Client: My target is a putative toxin-antitoxin system toxin component of the PIN family, from the PVC group: MRLVVDTNLIVSGLIWGGTPFQLLTRIECGQDILFVSRDMLLELQNVLNYPKIASVLARRHVSWDDLVRWAIEKSTLIVPKPLPNTVISEDPSDDKFLACAKACCADFLVSGDRHLLKLRVWERIPIVSASDYIKFKI

The starting binder is a nanobody: QVQLQESGGGLVQAGGSLRLSCAASGTTDNIHFMGWYRQAPGKERELVAGINIFGGLAYADSVKSRFTISRDNAKNTVYLQMNSLKPEDTAVYYCAAFVFSGDRSSYWGQGTQVTVSS

Folding the sequences together gives this model.
Amino acid sequence: MRLVVDTNLIVSGLIWGGTPFQLLTRIECGQDILFVSRDMLLELQNVLNYPKIASVLARRHVSWDDLVRWAIEKSTLIVPKPLPNTVISEDPSDDKFLACAKACCADFLVSGDRHLLKLRVWERIPIVSASDYIKFKI
Amino acid sequence: QVQLQESGGGLVQAGGSLRLSCAASGTTDNIHFMGWYRQAPGKERELVAGINIFGGLAYADSVKSRFTISRDNAKNTVYLQMNSLKPEDTAVYYCAAFVFSGDRSSYWGQGTQVTVSS
């Protein structure tokens, strides 16, 4: 499947485990294709540098750069057009995921964000939780 | 380069137990994930259980509560304890290691057959 995945799910899968981790293992072994934009990679870098996240990385001697490099190597880069209007008024920064999903003709946008999830479908792209996606594919 | 050596498969009656082992050798400092996949004839290879370098765990729903993955960091070895085995667990089980970067992103063991008789 062609996927766009929100930044917090990527971080959760890389560090914490559970269903987000299962999703990332599908990408690792080539069962799903991850698409990213430059804005998504910048957001990932920023989140990995939050003090709480940075301390977890430091305990295992992992740099944020290792994880950003992983995301770059495991994904296909897309250059999306800006959306003509704000879609997620509650958090307009989430529009980057919609823009990427449209540009790559994603099969799914996978997110834990309630504002994205409540759309259910946007421009024929289903927006699902990681757990619902894994149940669909398993 | 990483080499994976699996052991512990075999034939067992339903309700029985097996313990799989996977030892990693070579350039293991780049490994961020180790885990177990399985493939039954005519089916897609599926994740069974995995553990990341932070201790994060994932299990397939079908094996949750019955299987346990663990890691011995000193030996670069992961174990899969498989309890309450069912005929549906019959498959070739593969150890996998995923690395942050390099010429190859993933390494796989040769596979070990697990057969659960009814």

Where do they meet?

Consultant: On a largely helical surface. Numbering runs sequentially along each chain, not by an antibody scheme. In the binder's CDR2, F54 lies among the target's L14, I15, V56, L57, R60 and V62. CDR1 meets target F21, T25 and E28, CDR3 reaches E28, V62, D66, L67 and K74, and the framework touches Q22, T25, C29 and Q31. Every structure and binding effect I describe is a computational prediction, not a measurement.

Client: Binder N52 hydrogen-bonds to the backbone of target L14 and rests against F21. Would N to D at position 52 likely compromise the binder's hold?

Consultant: Yes, the predicted hold is far weaker, so N52 stays. No reliable pose emerges. Aspartate has a similar shape but cannot donate a hydrogen bond, and probably puts a negative charge beside the target's backbone carbonyls.

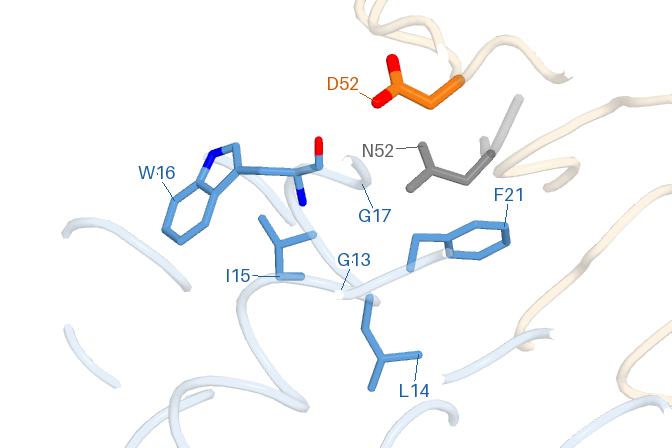
N to D at position 52 near target L14, I15 and F21, with the old side chain gray, the new one orange and target residues blue. These views use one predicted model apiece and draw its polar contacts as dashes; some don't hold up in repeat predictions, and the text doesn't count them.

Client: Binder I53 hydrogen-bonds through its backbone to target R60, while G55 has no steady contact. What do I to T at position 53 and G to D at position 55 together do to affinity?

Consultant: They raise the predicted affinity, and this variant becomes the running best. T53 keeps the backbone bond, and D55 forms a salt bridge with R60. That charge pairing is a plausible cause, though the two mutations cannot be credited separately.

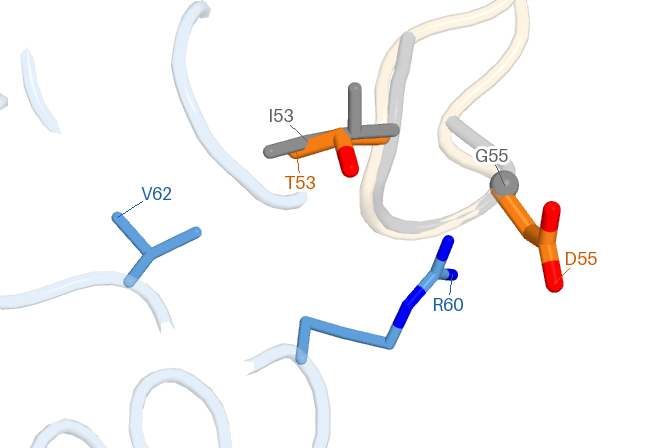
I to T at position 53 and G to D at position 55, with target R60 and V62.

Client: Binder A58 sits against target F21. Could A to R at position 58 cost some grip?

Consultant: Yes, the modelled grip loosens greatly, and the variant finds no dependable pose. A long, charged arginine probably cannot fit where a methyl group meets the ring.

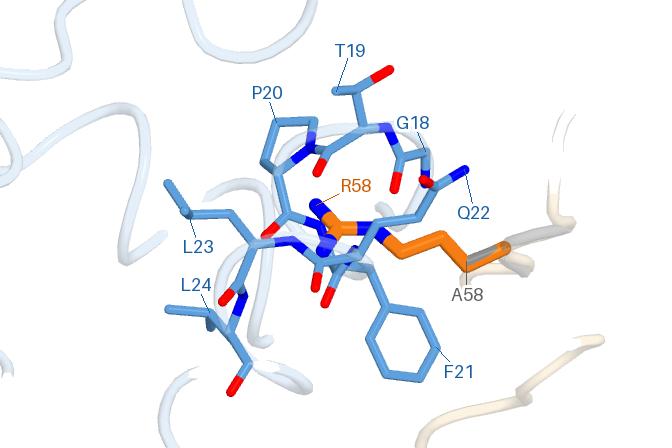
A to R at position 58, laid onto the earlier design's pose, near target G18, F21 and Q22.

Client: Binder D55 pairs with target R60, and binder L57 shares a backbone hydrogen bond with target G18. Following D to Y at position 55 and L to I at position 57, how does binding compare with the running best?

Consultant: It is predicted to be worse, so neither is kept. I57 retains the G18 bond, but Y55 merely lies against R60, and T53 loses its bond there. Losing the salt bridge may be responsible, although the isoleucine could contribute.

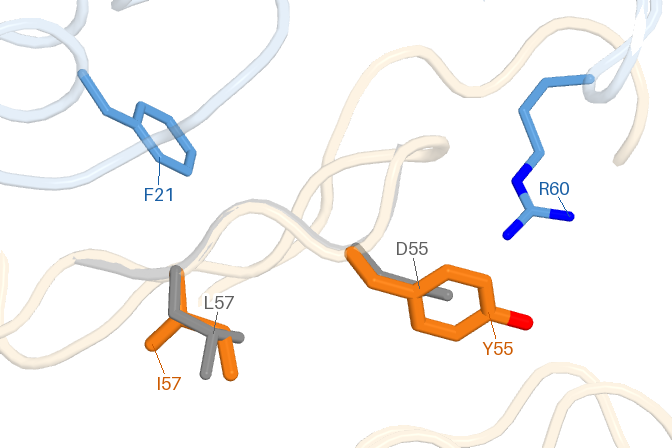
D to Y at position 55 and L to I at position 57, with target F21 and R60.

Client: Binder F54 occupies the pocket of target L14, I15, V56, L57, R60 and V62. Which binds more tightly, the variant with F to G at position 54 or the running best?

Consultant: The running best, by a wide predicted margin. The variant has no convincing pose. Glycine presumably leaves this mostly hydrophobic pocket empty and makes the loop floppier.

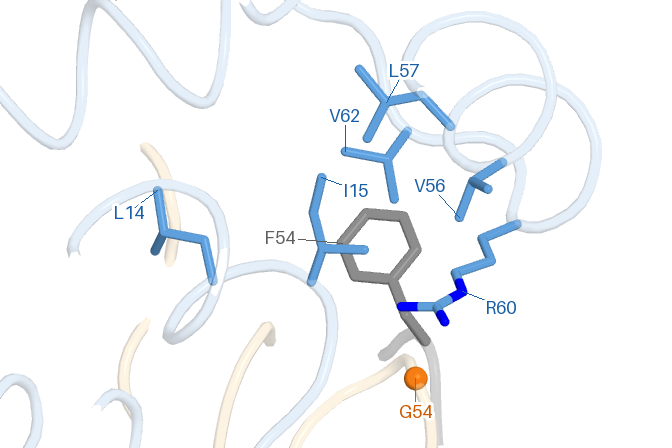
F to G at position 54, with target L14, I15, V56, L57, R60 and V62.

Client: Binder F98 touches target E28 and C29. How does F to H at position 98 alter recognition of the target?

Consultant: Predicted recognition improves, and H98 joins T53 and D55 in the running best. It keeps the E28 contact and gives up C29, while binder E44 gains contact with target Q31. A smaller, polar ring may be a better neighbour for the acidic E28.

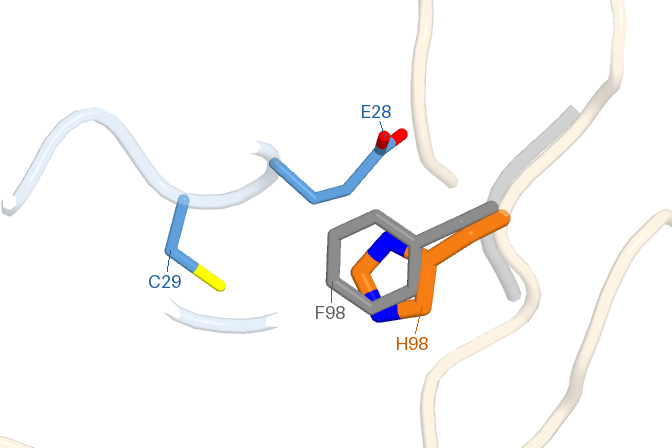
F to H at position 98, with target E28 and C29.

Client: Binder S101 lies against target R69. Would S to V at position 101 likely compromise the hold?

Consultant: Unlikely; the predicted hold stays about the same, and serine is retained. Valine touches R69 too, so its extra hydrophobic surface seems to add nothing.

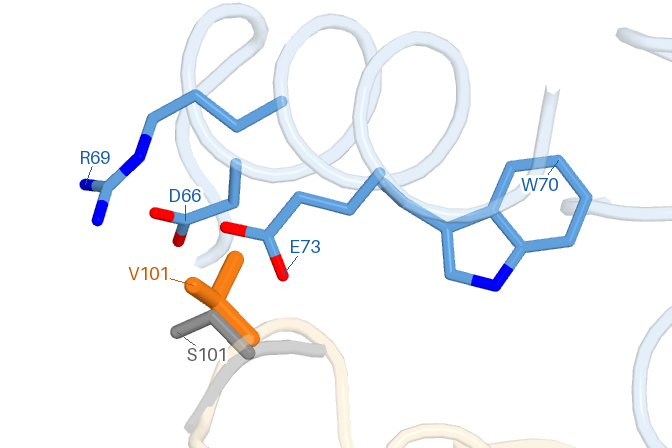
S to V at position 101, with target D66, R69, W70 and E73.

Client: Back to binder F54 in its hydrophobic pocket: what does F to M at position 54 do to affinity?

Consultant: It sharply reduces the computed affinity. Methionine reaches most of the pocket but not target L14, and binder N52 loses a hydrogen bond to the backbone of target I15. A slender, flexible chain may fill the space less snugly than the ring.

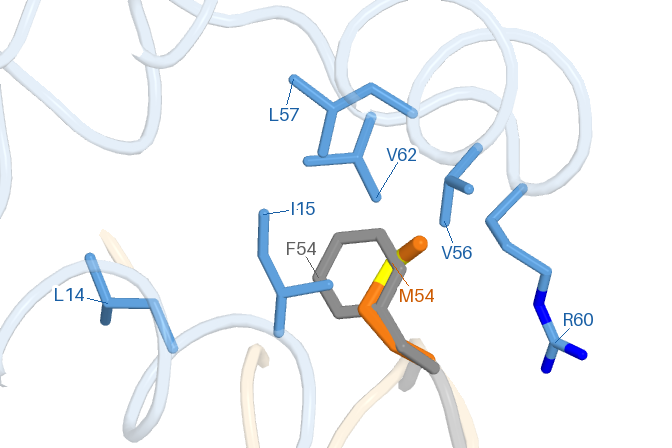
F to M at position 54, with target L14, I15, V56, L57, R60 and V62.

Client: Binder G56 only grazes target I15, W16, G17 and F21. Could G to S at position 56 cost some grip?

Consultant: Yes, the predicted grip is far looser. Serine gains a hydrogen bond to the I15 backbone and contact with W16, but binder H32 leaves target L14 and F33 leaves E28. The contacts do not explain so large a loss; perhaps the loop needs glycine's backbone freedom.

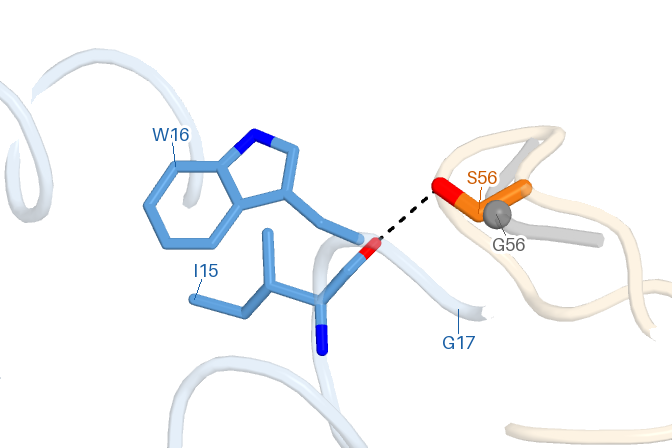
G to S at position 56, with target I15, W16 and G17.

Client: Binder F33 spans target F21, T25 and E28. Following F to T at position 33, how does the binder compare with the running best?

Consultant: It is predicted to bind better, so T33 is carried forward. Threonine touches only F21, but backbone hydrogen bonds form from binder T53 to target R60 and from binder G102 to target E73. The smaller residue may let the other loops settle more favorably.

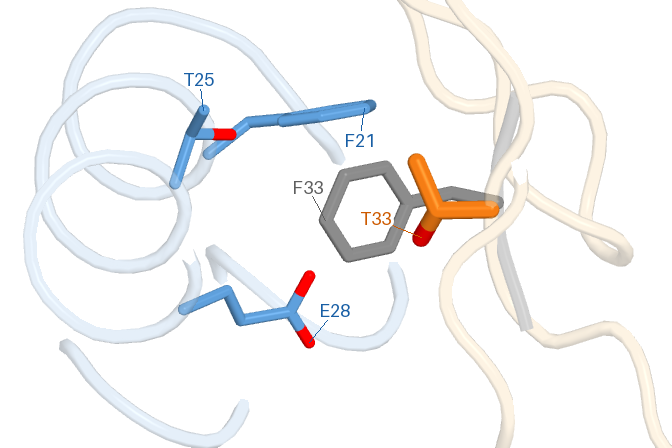
F to T at position 33, with target F21, T25 and E28.

Client: With T33 in place, binder S101 still touches target R69. Which binds more tightly now, the variant with S to V at position 101 or the running best?

Consultant: The running best, according to the predictions. Valine keeps the R69 contact, but binder G102 loses its bond to target E73, and binder H32 its bond to the L14 backbone. The previously neutral mutation may disturb the loop arrangement that comes with T33.

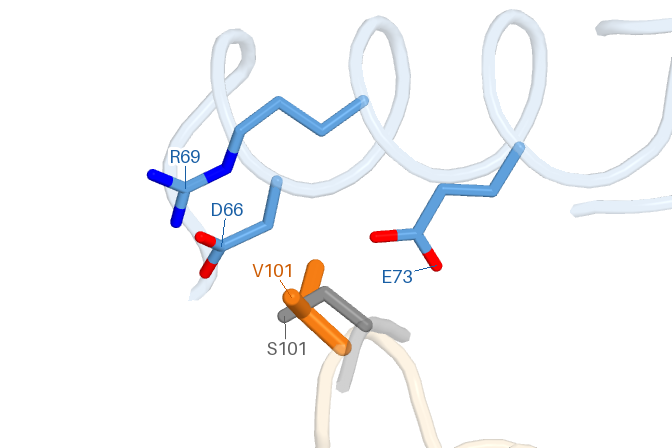
S to V at position 101, with target D66, R69 and E73.

Client: Binder N52 now hydrogen-bonds to the backbones of target L14 and I15, and still touches F21. How does N to I at position 52 alter recognition?

Consultant: Predicted recognition worsens greatly, with no trustworthy pose. Isoleucine's side chain cannot form hydrogen bonds, which suggests that hydrophobic bulk is no substitute for the amide here.

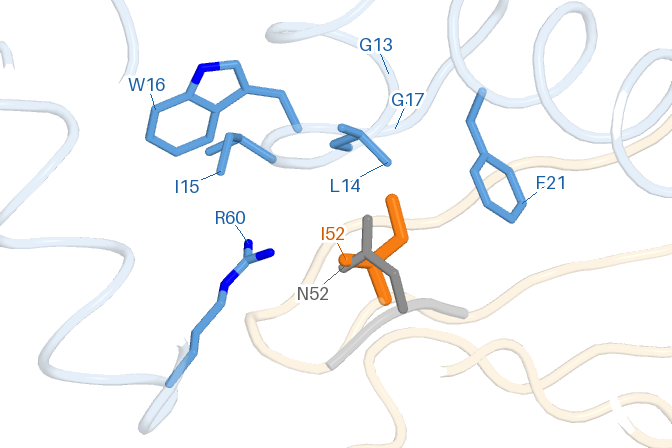
N to I at position 52, near target L14, I15 and F21.

Client: Binder H32 touches target L14 and bonds to its backbone, while D55 pairs with target R60. Would H to S at position 32 with D to F at position 55 likely compromise the hold?

Consultant: Yes, the modelled hold is much weaker. S32 bonds to target E28 instead, and F55 lies against L14 and F21, with the salt bridge gone. Binder N52 and F54 both lose their links to target I15. CDR2 probably shifts out of place, but neither mutation can be blamed alone.

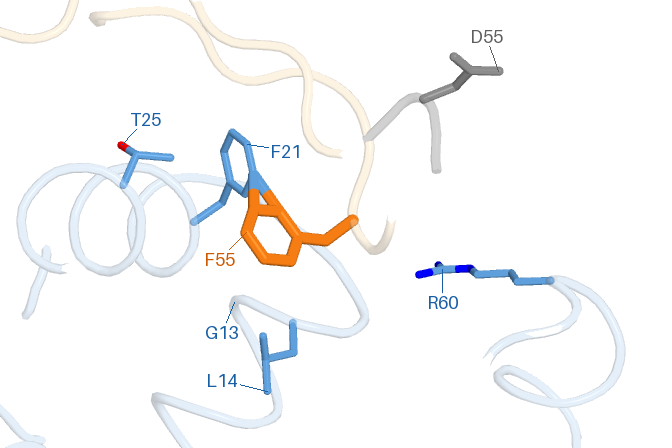
D to F at position 55, with the old binder laid onto the new pose, near target L14, F21 and R60.

Client: Binder H98 rests against target E28. What does H to R at position 98 do to affinity?

Consultant: It reduces the predicted affinity. Arginine does form a salt bridge with E28, but binder Y37, F54 and S101 lose contact with target C29, L14 and R69, respectively. Accommodating the longer side chain may cost more than the charge pair returns.

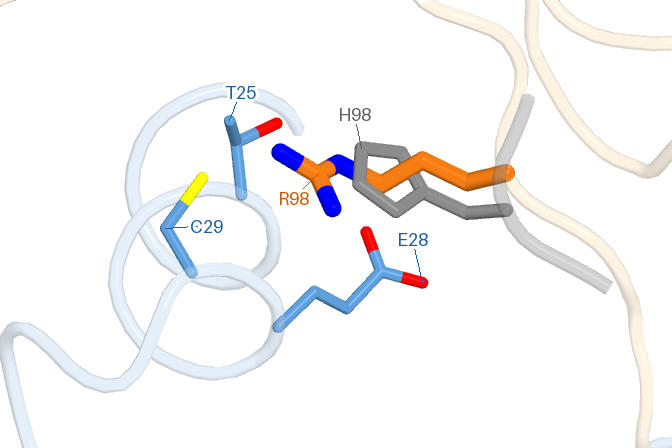
H to R at position 98, with target T25, E28 and C29.

Client: Binder S106 just brushes target E28. Could S to W at position 106 cost some grip?

Consultant: No, the expected grip stays about as before, and S106 remains. Tryptophan bonds to the E28 backbone and covers E28 and C29. However, binder Y37 and W108 lose C29 and G102 loses its E73 bond, so gains and losses appear to cancel.

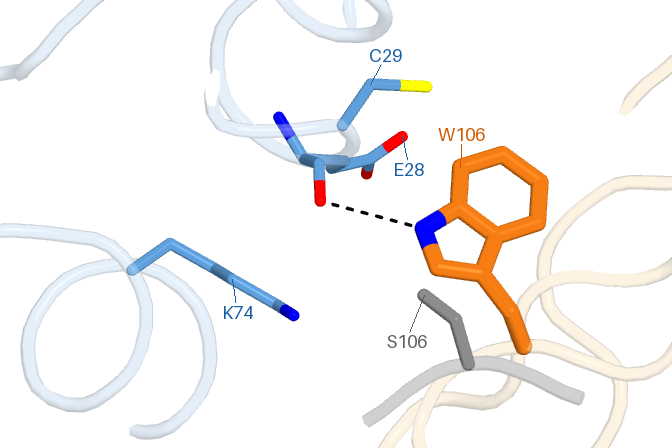
S to W at position 106, with target E28, C29 and K74.

Client: Binder F54 still fills its pocket, including target L14 and V56. Following F to L at position 54, how does binding compare with the running best?

Consultant: It is predicted to be comparable, and F54 stays. Leucine touches target I15, L57, R60 and V62, while CDR3 gains contacts with E28, E73 and K74. Its branched hydrophobic bulk seems sufficient, perhaps helped by those gains. Since leucine also misses L14, that loss alone is unlikely to explain methionine's result.

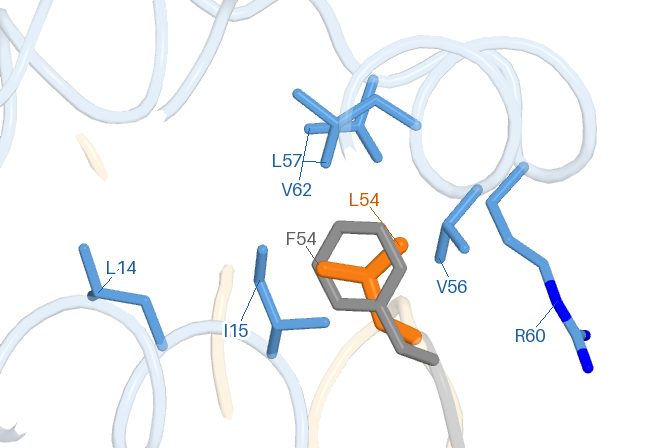
F to L at position 54, with target L14, I15, V56, L57, R60 and V62.

Client: Take F to Y at position 54, in that same pocket. Does this variant or the running best bind more tightly?

Consultant: The running best is predicted to bind far more tightly. Tyrosine touches only target I15, V56 and R60, binder D55 loses its salt bridge, and H32 comes away from target L14. The hydroxyl is probably hard to bury among hydrophobic side chains.

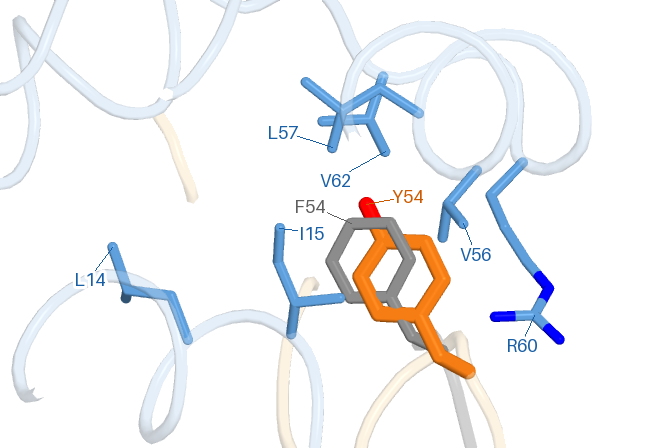
F to Y at position 54, with target L14, I15, V56, L57, R60 and V62.

Client: Given binder N52's bonds to the backbones of target L14 and I15, how does N to E at position 52 alter recognition?

Consultant: Computed recognition is far worse, and no reliable pose appears. Like aspartate and isoleucine, glutamate lacks a side-chain hydrogen-bond donor, which is the likely common problem.

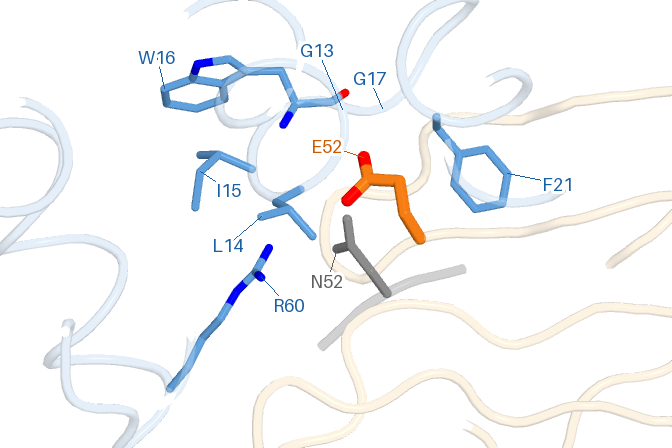
N to E at position 52, near target L14, I15 and F21.

Client: Which design is best overall?

Consultant: The one carrying F to T at position 33, I to T at position 53, G to D at position 55 and F to H at position 98. It is predicted to bind far better than the start, with a confidently modelled interface.

Its sequence is: QVQLQESGGGLVQAGGSLRLSCAASGTTDNIHTMGWYRQAPGKERELVAGINTFDGLAYADSVKSRFTISRDNAKNTVYLQMNSLKPEDTAVYYCAAHVFSGDRSSYWGQGTQVTVSS

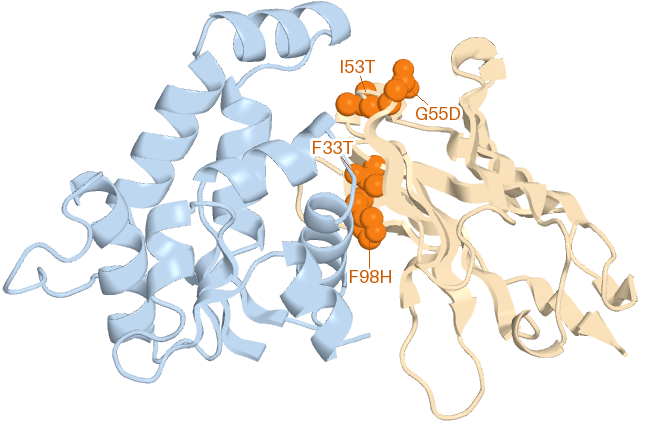
The whole final complex, with the target pale blue, the binder pale orange and the side chains that differ from the start as orange spheres.

Client: So what does this target want from a binder?

Consultant: The predictions favor a closely fitted CDR2. Position 52 needs asparagine's amide for the target backbone at L14 and I15. Position 54 needs phenylalanine or leucine for the hydrophobic pocket. Aspartate at 55, introduced alongside T53, pairs with target R60, while glycine at 56 and alanine at 58 are best kept.

Elsewhere they favor a small threonine at 33 against target F21, histidine at 98 beside target E28, and serine at 101. Binder H32, F100 and framework residues Y37, L47 and W108 also make contact, though no variant isolates their contributions.

They argue against acidic or hydrophobic replacements at 52, glycine, methionine or tyrosine at 54, arginine at 58 or 98, and probably aromatics at 55. Judge each mutation across the whole interface, because a new hydrogen bond or salt bridge can come with lost contacts elsewhere and weaker predicted binding.